User: The target is the ribosomal protein eL8/eL30/eS12/Gadd45 domain-containing protein from Aminobacterium.

Target sequence: MIEQELFSVLGLARRAGLLIIGVDEINKKLKKNKEGLLVLLASDASSSVKRSVTAKMAEGQSILINIPLTCGEVSRAIGTTSTQIVALSRRSGLGEKIQALLAEGGNMLE

Starting antibody Fv, numbered sequentially along each chain: VH: QVQLVQSGAEVKKPGASVKVSCKAFGYTFTVYIIHWVRQAPGQGLEWVGWILFDVDIQRYAQKFQGRVTMTRDTSISTAYMELSRLRSDDTAVYYCAREDLRAEGFYLDYWGQGTMVTVSS VL: DIQMTQSPSSVSASVGDRVTIACQASQSIYSYLNWYQQRPGKAPQLLIYKASTLHSGVPSRFSGSGSGTDFTLTINSLQPEDFATYYCQQYGKTPWTFGGGTKLEIK

Computed backbone of the complex, before any changes:
Amino acid sequence: MIEQELFSVLGLARRAGLLIIGVDEINKKLKKNKEGLLVLLASDASSSVKRSVTAKMAEGQSILINIPLTCGEVSRAIGTTSTQIVALSRRSGLGEKIQALLAEGGNMLE
Amino acid sequence: QVQLVQSGAEVKKPGASVKVSCKAFGYTFTVYIIHWVRQAPGQGLEWVGWILFDVDIQRYAQKFQGRVTMTRDTSISTAYMELSRLRSDDTAVYYCAREDLRAEGFYLDYWGQGTMVTVSS
Amino acid sequence: DIQMTQSPSSVSASVGDRVTIACQASQSIYSYLNWYQQRPGKAPQLLIYKASTLHSGVPSRFSGSGSGTDFTLTINSLQPEDFATYYCQQYGKTPWTFGGGTKLEIK
Repeated sequence: MIEQELFSVLGLARRAGLLIIGVDEINKKLKKNKEGLLVLLASDASSSVKRSVTAKMAEGQSILINIPLTCGEVSRAIGTTSTQIVALSRRSGLGEKIQALLAEGGNMLE
Repeated sequence: QVQLVQSGAEVKKPGASVKVSCKAFGYTFTVYIIHWVRQAPGQGLEWVGWILFDVDIQRYAQKFQGRVTMTRDTSISTAYMELSRLRSDDTAVYYCAREDLRAEGFYLDYWGQGTMVTVSS
Repeated sequence: DIQMTQSPSSVSASVGDRVTIACQASQSIYSYLNWYQQRPGKAPQLLIYKASTLHSGVPSRFSGSGSGTDFTLTINSLQPEDFATYYCQQYGKTPWTFGGGTKLEIK
């Protein structure tokens, strides 16, 4: 259930022009964003990608969440061929809704 | 020049349901997050929930979980809030309000005119 | 849930006065606070977002300040149209919550 909602919301974030895609672009933005980024790491993303962004995040208000979607699923949701990691502003309207959805992962079935 | 126009006042008996509509006028609805906020007579504002208009994903305040349903029809740019098992303390003006999902910061910049729902025995 | 406490609950003032309205959060919400104005019989309207940024079209006599738990809305040189109820609203943590309101009445 949460996986399907997250899949849909990532597609929306892409269509709305809110996504930062890929480790290089995310690292560039991590130093500049005063409000912080919500960084979403696919469940099967490489450990080197995770280490790269984690090193940059120690200097800001950004957060990293491992999400319950594989790289293949993330790529399909946003219309790319090989994406392990995406980000958006943590304090955007959609960014806060994604955080709320992820926090509720076990409560959706009631 | 966004406008939100709500359906008219409703009078209901306890135990009934009410469905309030909120039609958006203006440009792109795909960037809308529609919130519902209510205000009992002489009281403050109480958040009910939100719906992501484009993808039909909703979340409700815990107080309303199980009694409220938020839906939408993208073909007519309209959001709906249905509240079931009404009781007298559900008497309130119900507002829809817009949040632009692209904006930094979360604020409700456009509000509907409100729909008075009266629950009386 | 984060509780928002507004004070005073009401205040009487004259045109030309300076009024200050306080809002306190039960835990830190950083600067994630909005202020709304509601005139009698009307929907609320956004005045200030992110604690201190004036929404488009809001007169400069309105100002907001604060961070953490304590926030202030100030109205300099009150005008007749400013007599309304004012609400703070936090968005630092879900669910979003509003203060109880401050009714500003003409003396």

Expert: All structures and binding effects here are computed predictions, not measurements.

User: Is heavy-chain Arg59→His a neutral change as far as binding goes?

Expert: No, it is predicted to be highly detrimental. Arg59, in CDR-H2, forms salt bridges with target Glu5 and Glu104 and rests against the latter. The mutant has no reliable pose. Histidine is shorter and mostly uncharged, so it probably cannot hold that acidic pair. The starting design remains the incumbent.

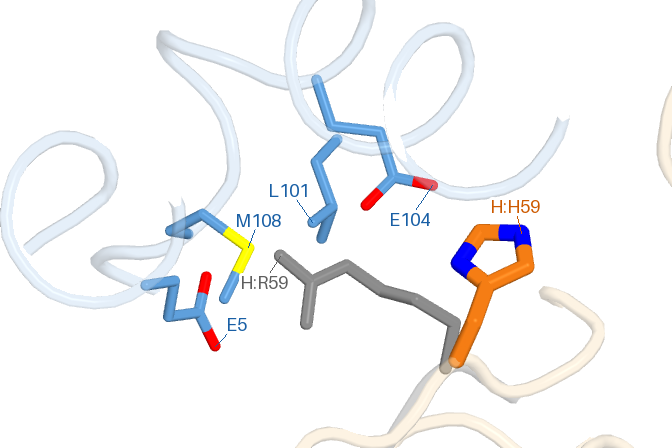
Heavy-chain Arg59→His overlaid on the earlier pose, with the old side chain gray, the new one orange, and target Glu5, Leu101, Glu104 and Met108 blue. These views use one predicted model apiece and draw its polar contacts as dashes; only those that persist from model to model count as bonds in the text.

User: Say we engineer heavy-chain Phe106→Gln into the binder. Gain, loss, or no real change?

Expert: A large predicted gain, and this mutant becomes the incumbent. Phe106, in CDR-H3, has no lasting target contact, whereas glutamine lies against target Glu96 and hydrogen-bonds to Lys97. Its amide likely suits these charged neighbors better than a nonpolar ring. Other contacts rearrange: heavy-chain Val31 meets target Leu12 and Ala16, and heavy-chain Leu52 moves from target Leu94 to Leu12.

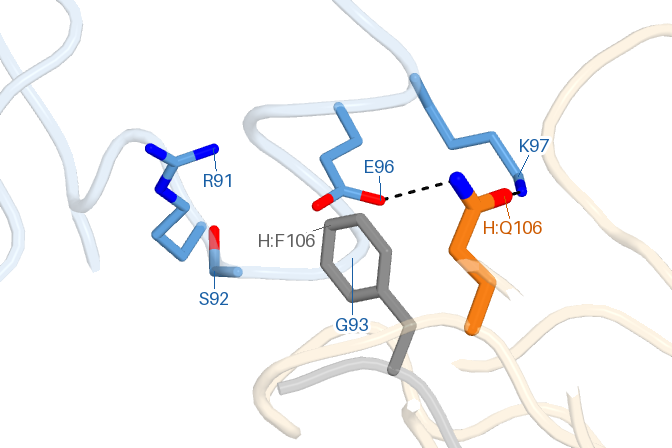
Heavy-chain Phe106→Gln with target Arg91, Ser92, Gly93, Glu96 and Lys97.

User: Would you expect heavy-chain Leu52→Phe plus Gln106→Phe to help engage the target?

Expert: No, they should hinder engagement severely. In the incumbent, Leu52 of CDR-H2 touches target Leu12, and heavy-chain Gln106 engages target Glu96 and Lys97. The mutant cannot be placed with confidence. Undoing the glutamine gain could be explanation enough, so the effect of Phe52 is unclear.

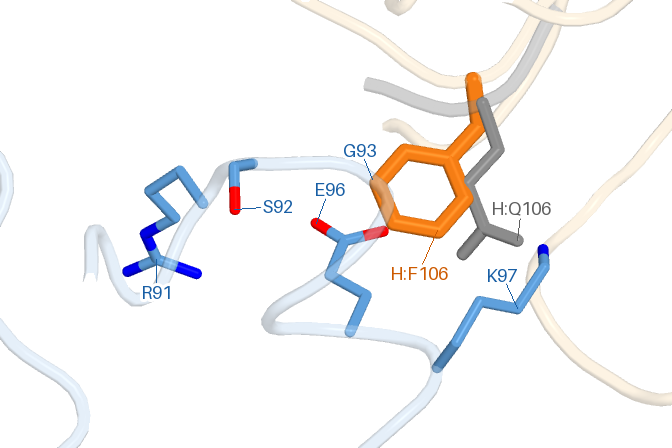
Heavy-chain Gln106→Phe overlaid on the earlier pose, with target Arg91, Gly93, Glu96 and Lys97.

User: If heavy-chain Leu101→His is the only difference from the incumbent, does binding stay the same?

Expert: No, it is predicted to fall sharply. This CDR-H3 leucine nestles against target Gly93, Leu94 and Lys97, making backbone hydrogen bonds to the first two. Histidine meets target Leu12 instead, the pose shifts, and heavy-chain Val31, Ile33 and Arg102 lose contacts. A polar ring seems a poor fit where leucine seats the loop.

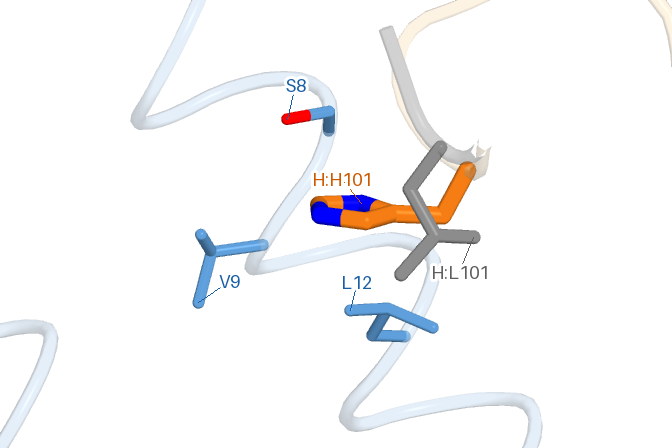
Heavy-chain Leu101→His, the old binder overlaid on the new pose, with target Ser8, Val9 and Leu12.

User: What happens to binding if we go with heavy-chain Glu99→His?

Expert: Modelled binding gets much weaker. Glu99, in CDR-H3, forms a salt bridge with target Lys97, which histidine only grazes. The likely cost is leaving that lysine without its negative partner.

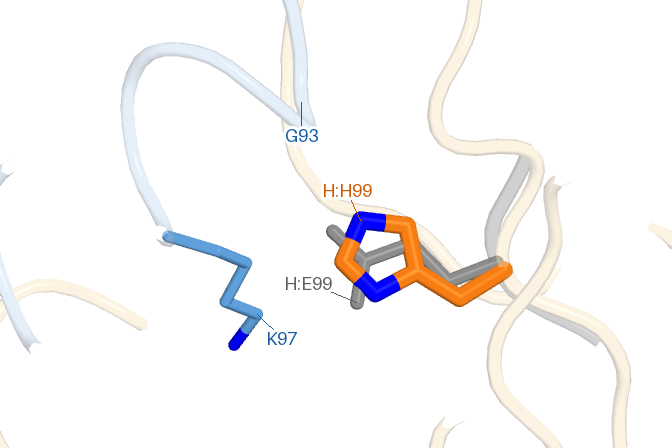
Heavy-chain Glu99→His with target Gly93 and Lys97.

User: Label the heavy-chain Leu52→Val mutant as gain, loss, or neutral.

Expert: A predicted loss. Leucine sits against target Leu12, while valine hardly reaches it. Both are hydrophobic, so the shorter side chain probably gives up useful packing.

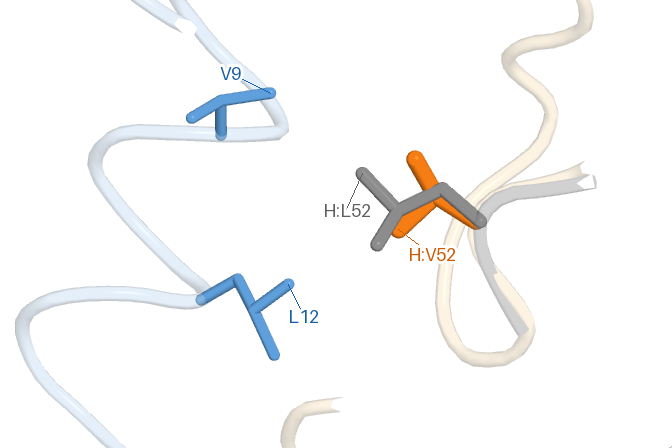
Heavy-chain Leu52→Val with target Val9 and Leu12.

User: Is heavy-chain Asp54→Asn with light-chain Tyr32→Phe a neutral change?

Expert: Yes, about neutral in the predictions, so the incumbent stays. At heavy-chain position 54, in CDR-H2, the similarly shaped aspartate and asparagine both lean on target Leu12. Neither ring at light-chain position 32, in CDR-L1, holds a steady contact here. Heavy-chain Val31 loses touch with target Ala16 at no evident cost.

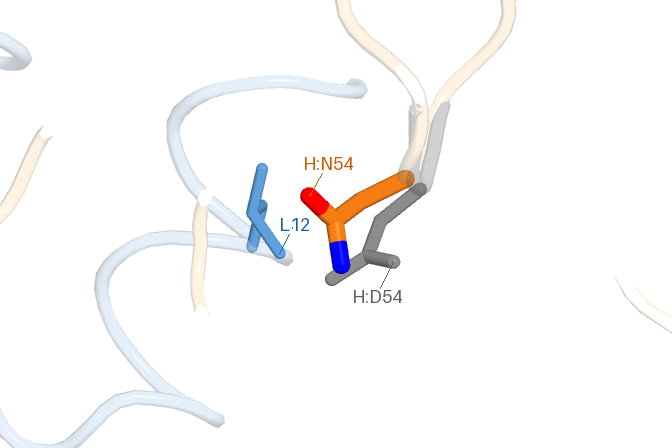
Heavy-chain Asp54→Asn with target Leu12.

User: Say we introduce heavy-chain Ile57→Arg. Gain, loss, or no real change?

Expert: A large predicted loss. Ile57, in CDR-H2, lies against target Glu5, and the mutant yields no dependable pose. Arginine might look a natural partner for glutamate, but its length, or its charge so near heavy-chain Arg59, may disturb the fit.

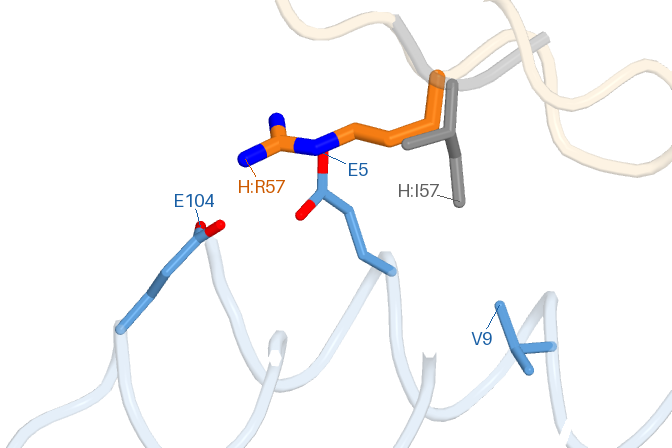
Heavy-chain Ile57→Arg overlaid on the earlier pose, with target Glu5, Val9 and Glu104.

User: Would you expect heavy-chain Leu52→Ile together with Glu99→Asn to help?

Expert: No, the pair is expected to hinder binding greatly. Residue 52 trades target Leu12 for Lys97, while residue 99 loses its salt bridge to that lysine and merely brushes target Gly93. The missing charge is a plausible cause, as with the earlier histidine, but this mutant does not separate the two substitutions.

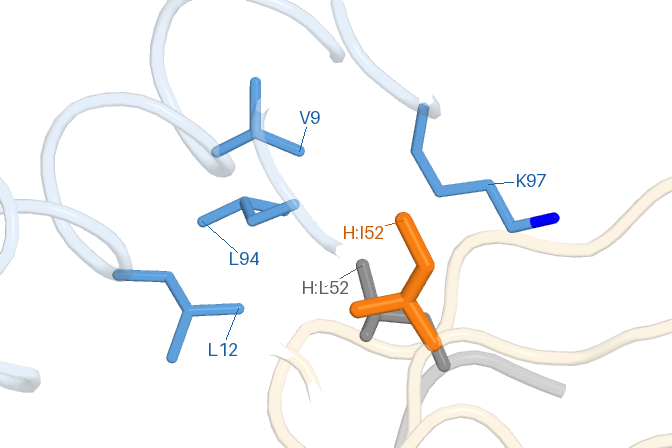
Heavy-chain Leu52→Ile with target Val9, Leu12, Leu94 and Lys97.

User: If heavy-chain Ile33→Ala and light-chain Ser31→Asp are the only differences, does binding remain the same?

Expert: No, predicted binding increases, and both enter the incumbent. Ile33, in CDR-H1, presses on target Lys97, which alanine scarcely touches. Light-chain residue 31, in CDR-L1, has no stable contact before or after. Heavy-chain Leu52 switches from target Leu12 to Lys97, and hydrogen bonds appear from heavy-chain Glu104 to target Ser89 and from light-chain Tyr32 to target Glu96. Alanine may make room for this settling, though neither substitution can be credited alone.

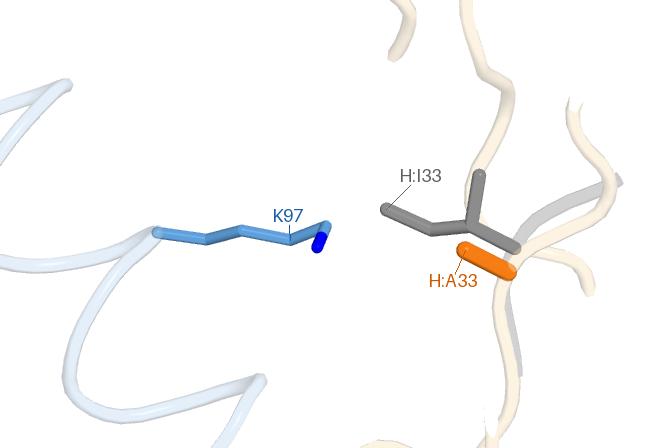
Heavy-chain Ile33→Ala with target Lys97.

User: What happens if we go with heavy-chain Val31→Leu?

Expert: Predicted binding is roughly unchanged, so valine stays. This CDR-H1 residue contacts target Leu12 and Ala16, and leucine keeps only Ala16. The extra hydrophobic bulk apparently adds nothing.

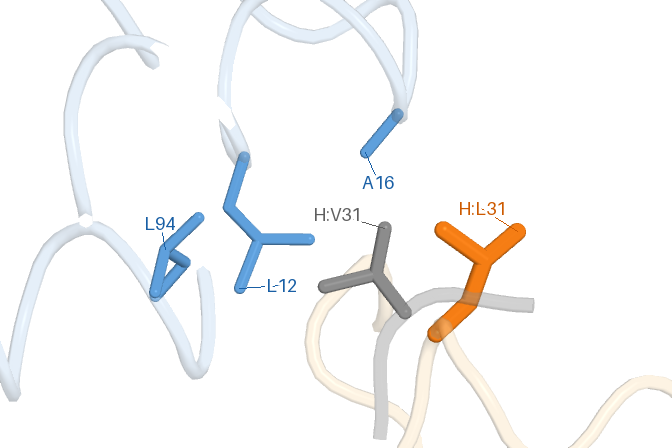
Heavy-chain Val31→Leu with target Leu12, Ala16 and Leu94.

User: Label the mutant with heavy-chain Trp50→Tyr and Gly105→Asp as gain, loss, or neutral.

Expert: Neutral, as computed, and neither is kept. Tyrosine preserves the aromatic contact between CDR-H2 and target Lys97. In CDR-H3, aspartate retains glycine's backbone hydrogen bond to target Arg91 and adds a salt bridge to it. Light-chain Lys50 pairs with target Glu35 but also comes against the positive Arg91, so attraction and repulsion may cancel.

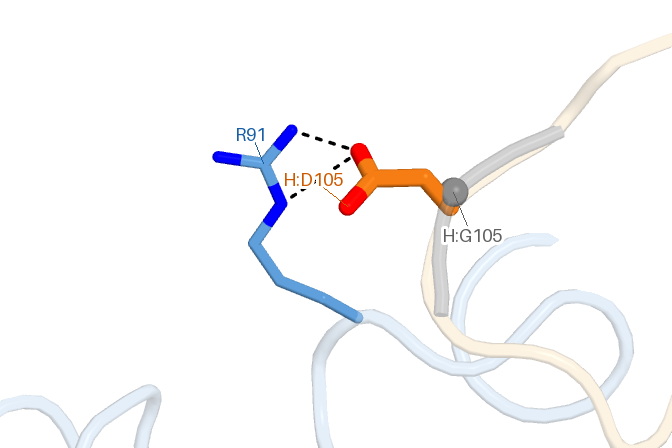
Heavy-chain Gly105→Asp with target Arg91.

User: Is light-chain Tyr32→Trp neutral as far as binding goes?

Expert: Yes, it is predicted to be about neutral, and the incumbent stands. Tyrosine now hydrogen-bonds to target Arg91 and Glu96 and rests on the latter, while tryptophan makes no persistent contact. The contacts don't explain why losing them costs so little.

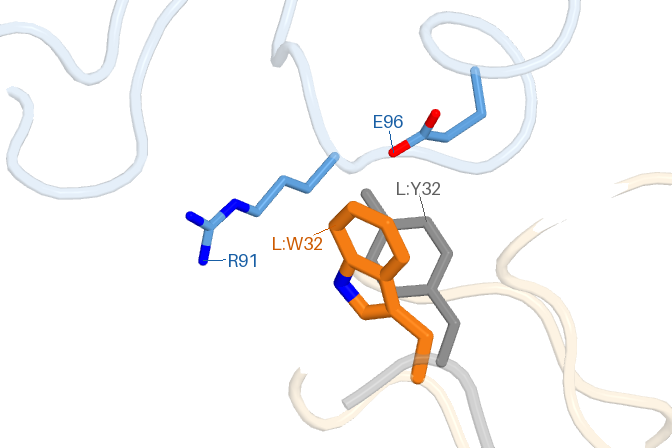
Light-chain Tyr32→Trp with target Arg91 and Glu96.

User: Say we engineer in heavy-chain Ala103→Ser and Gln106→Phe. Gain, loss, or no real change?

Expert: A predicted loss. In CDR-H3, serine drops alanine's backbone hydrogen bond to target Gly93. Phenylalanine gives up glutamine's packing and its bond to target Lys97, only skimming the surface. Heavy-chain Leu101 also loses both backbone bonds, suggesting a less well seated loop. That fits the earlier preference for glutamine, although serine may contribute.

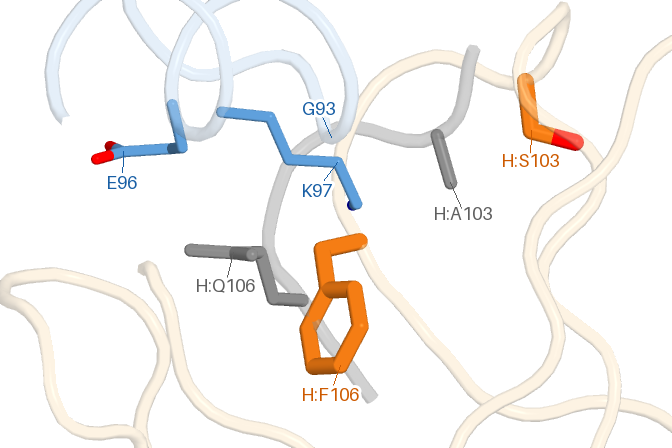
Heavy-chain Gln106→Phe and Ala103→Ser with target Gly93, Glu96 and Lys97.

User: Would you expect heavy-chain Ala103→Tyr to help this binder engage?

Expert: No, modelled engagement seems unaffected, so alanine remains. The backbone bond to target Gly93 survives, and the ring adds no contact, which may be why its bulk is tolerated. Heavy-chain Glu104 exchanges its hydrogen bond to target Ser89 for a salt bridge with target Arg91.

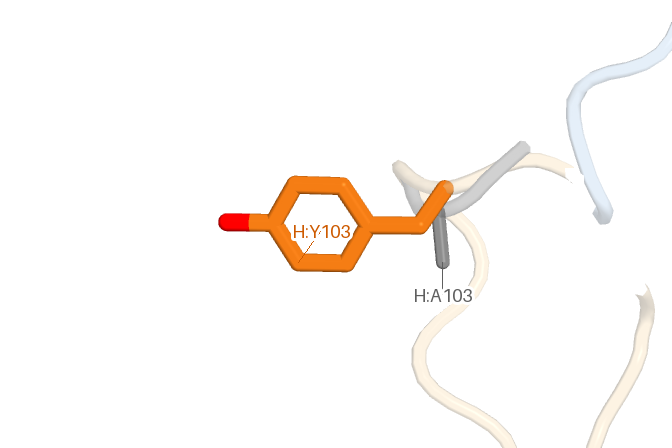
Heavy-chain Ala103→Tyr, with no target residue near enough to draw.

User: If heavy-chain Glu104→Gln is the only difference, does binding remain the same?

Expert: Yes, it is expected to stay about the same, and the incumbent holds. Both side chains hydrogen-bond from CDR-H3 to target Ser89, though glutamine loses the packing against target Arg91. The negative charge appears dispensable here.

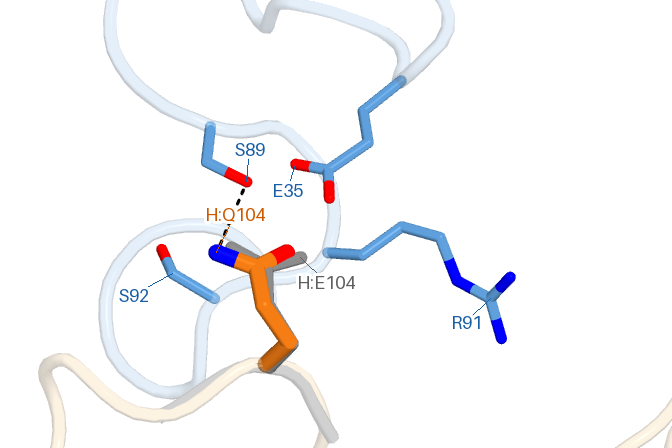
Heavy-chain Glu104→Gln with target Glu35, Ser89, Arg91 and Ser92.

User: What happens to binding with heavy-chain Phe53→Pro?

Expert: It is predicted to improve, making this mutant the incumbent. Neither residue has a steady target contact, and heavy-chain Arg59 loses its packing against target Glu104 while keeping the salt bridge. The contacts don't account for the gain. Proline restricts the backbone and might steady CDR-H2 in a useful shape.

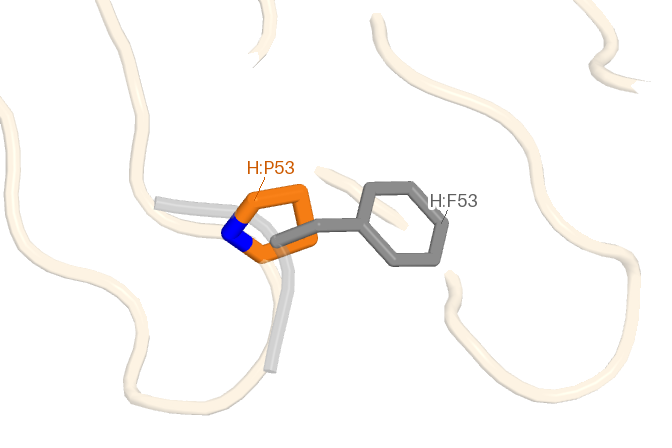
Heavy-chain Phe53→Pro, with no target residue near enough to draw.

User: Label heavy-chain Ala33→Asn as gain, loss, or neutral.

Expert: A predicted loss, so alanine stays. Asparagine presses against target Lys97, which alanine hardly reaches, and heavy-chain Arg102 loses contact with target Ala16. Isoleucine also touches that lysine in a less favored design, so a larger residue here may crowd it.

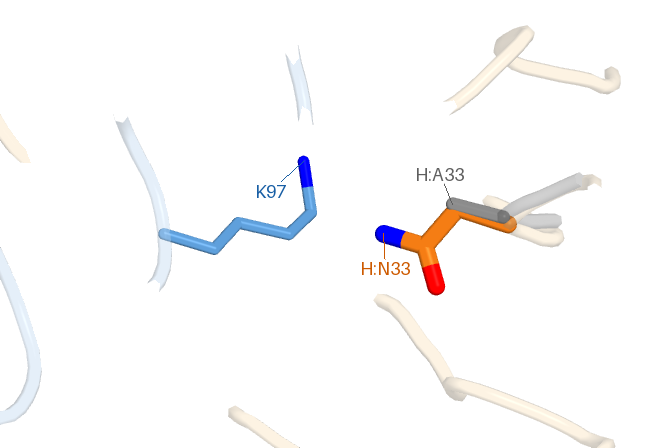
Heavy-chain Ala33→Asn with target Lys97.

User: Which design is best overall?

Expert: The one carrying heavy-chain Ile33→Ala, Phe53→Pro and Phe106→Gln with light-chain Ser31→Asp. It is predicted to bind far better than the start, with a confidently modelled interface.

Its sequence: VH: QVQLVQSGAEVKKPGASVKVSCKAFGYTFTVYAIHWVRQAPGQGLEWVGWILPDVDIQRYAQKFQGRVTMTRDTSISTAYMELSRLRSDDTAVYYCAREDLRAEGQYLDYWGQGTMVTVSS VL: DIQMTQSPSSVSASVGDRVTIACQASQSIYDYLNWYQQRPGKAPQLLIYKASTLHSGVPSRFSGSGSGTDFTLTINSLQPEDFATYYCQQYGKTPWTFGGGTKLEIK

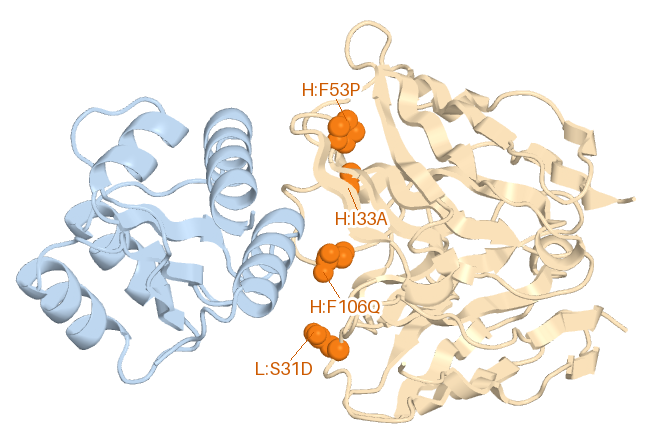
The whole final complex, with the target pale blue, the binder pale orange, and side chains that differ from the start as orange spheres.

User: What does this target want from a binder?

Expert: The predictions favor surrounding target Lys97 with complementary heavy-chain partners: a negative charge at 99, a hydrogen-bonding glutamine at 106, an aromatic ring at 50 and leucine at 52, with a small alanine at 33. They also favor heavy-chain Leu101 against target Gly93 and Leu94, heavy-chain Arg59 bridging target Glu5 and Glu104, and heavy-chain Ile57 beside that Glu5. Proline is preferred at heavy-chain 53 despite making no steady contact. Light-chain Asp31 pairs with target Arg91 in the final model, though its separate value is unknown.

There is more latitude at heavy-chain 31, 54 and 103 to 105 and at light-chain 32, where most substitutions leave predicted binding similar, even when they add a salt bridge. In the heavy chain, the predictions argue against removing the charge at 59 or 99, shortening 52 to valine, enlarging 33, or placing arginine at 57, histidine at 101 or phenylalanine at 106.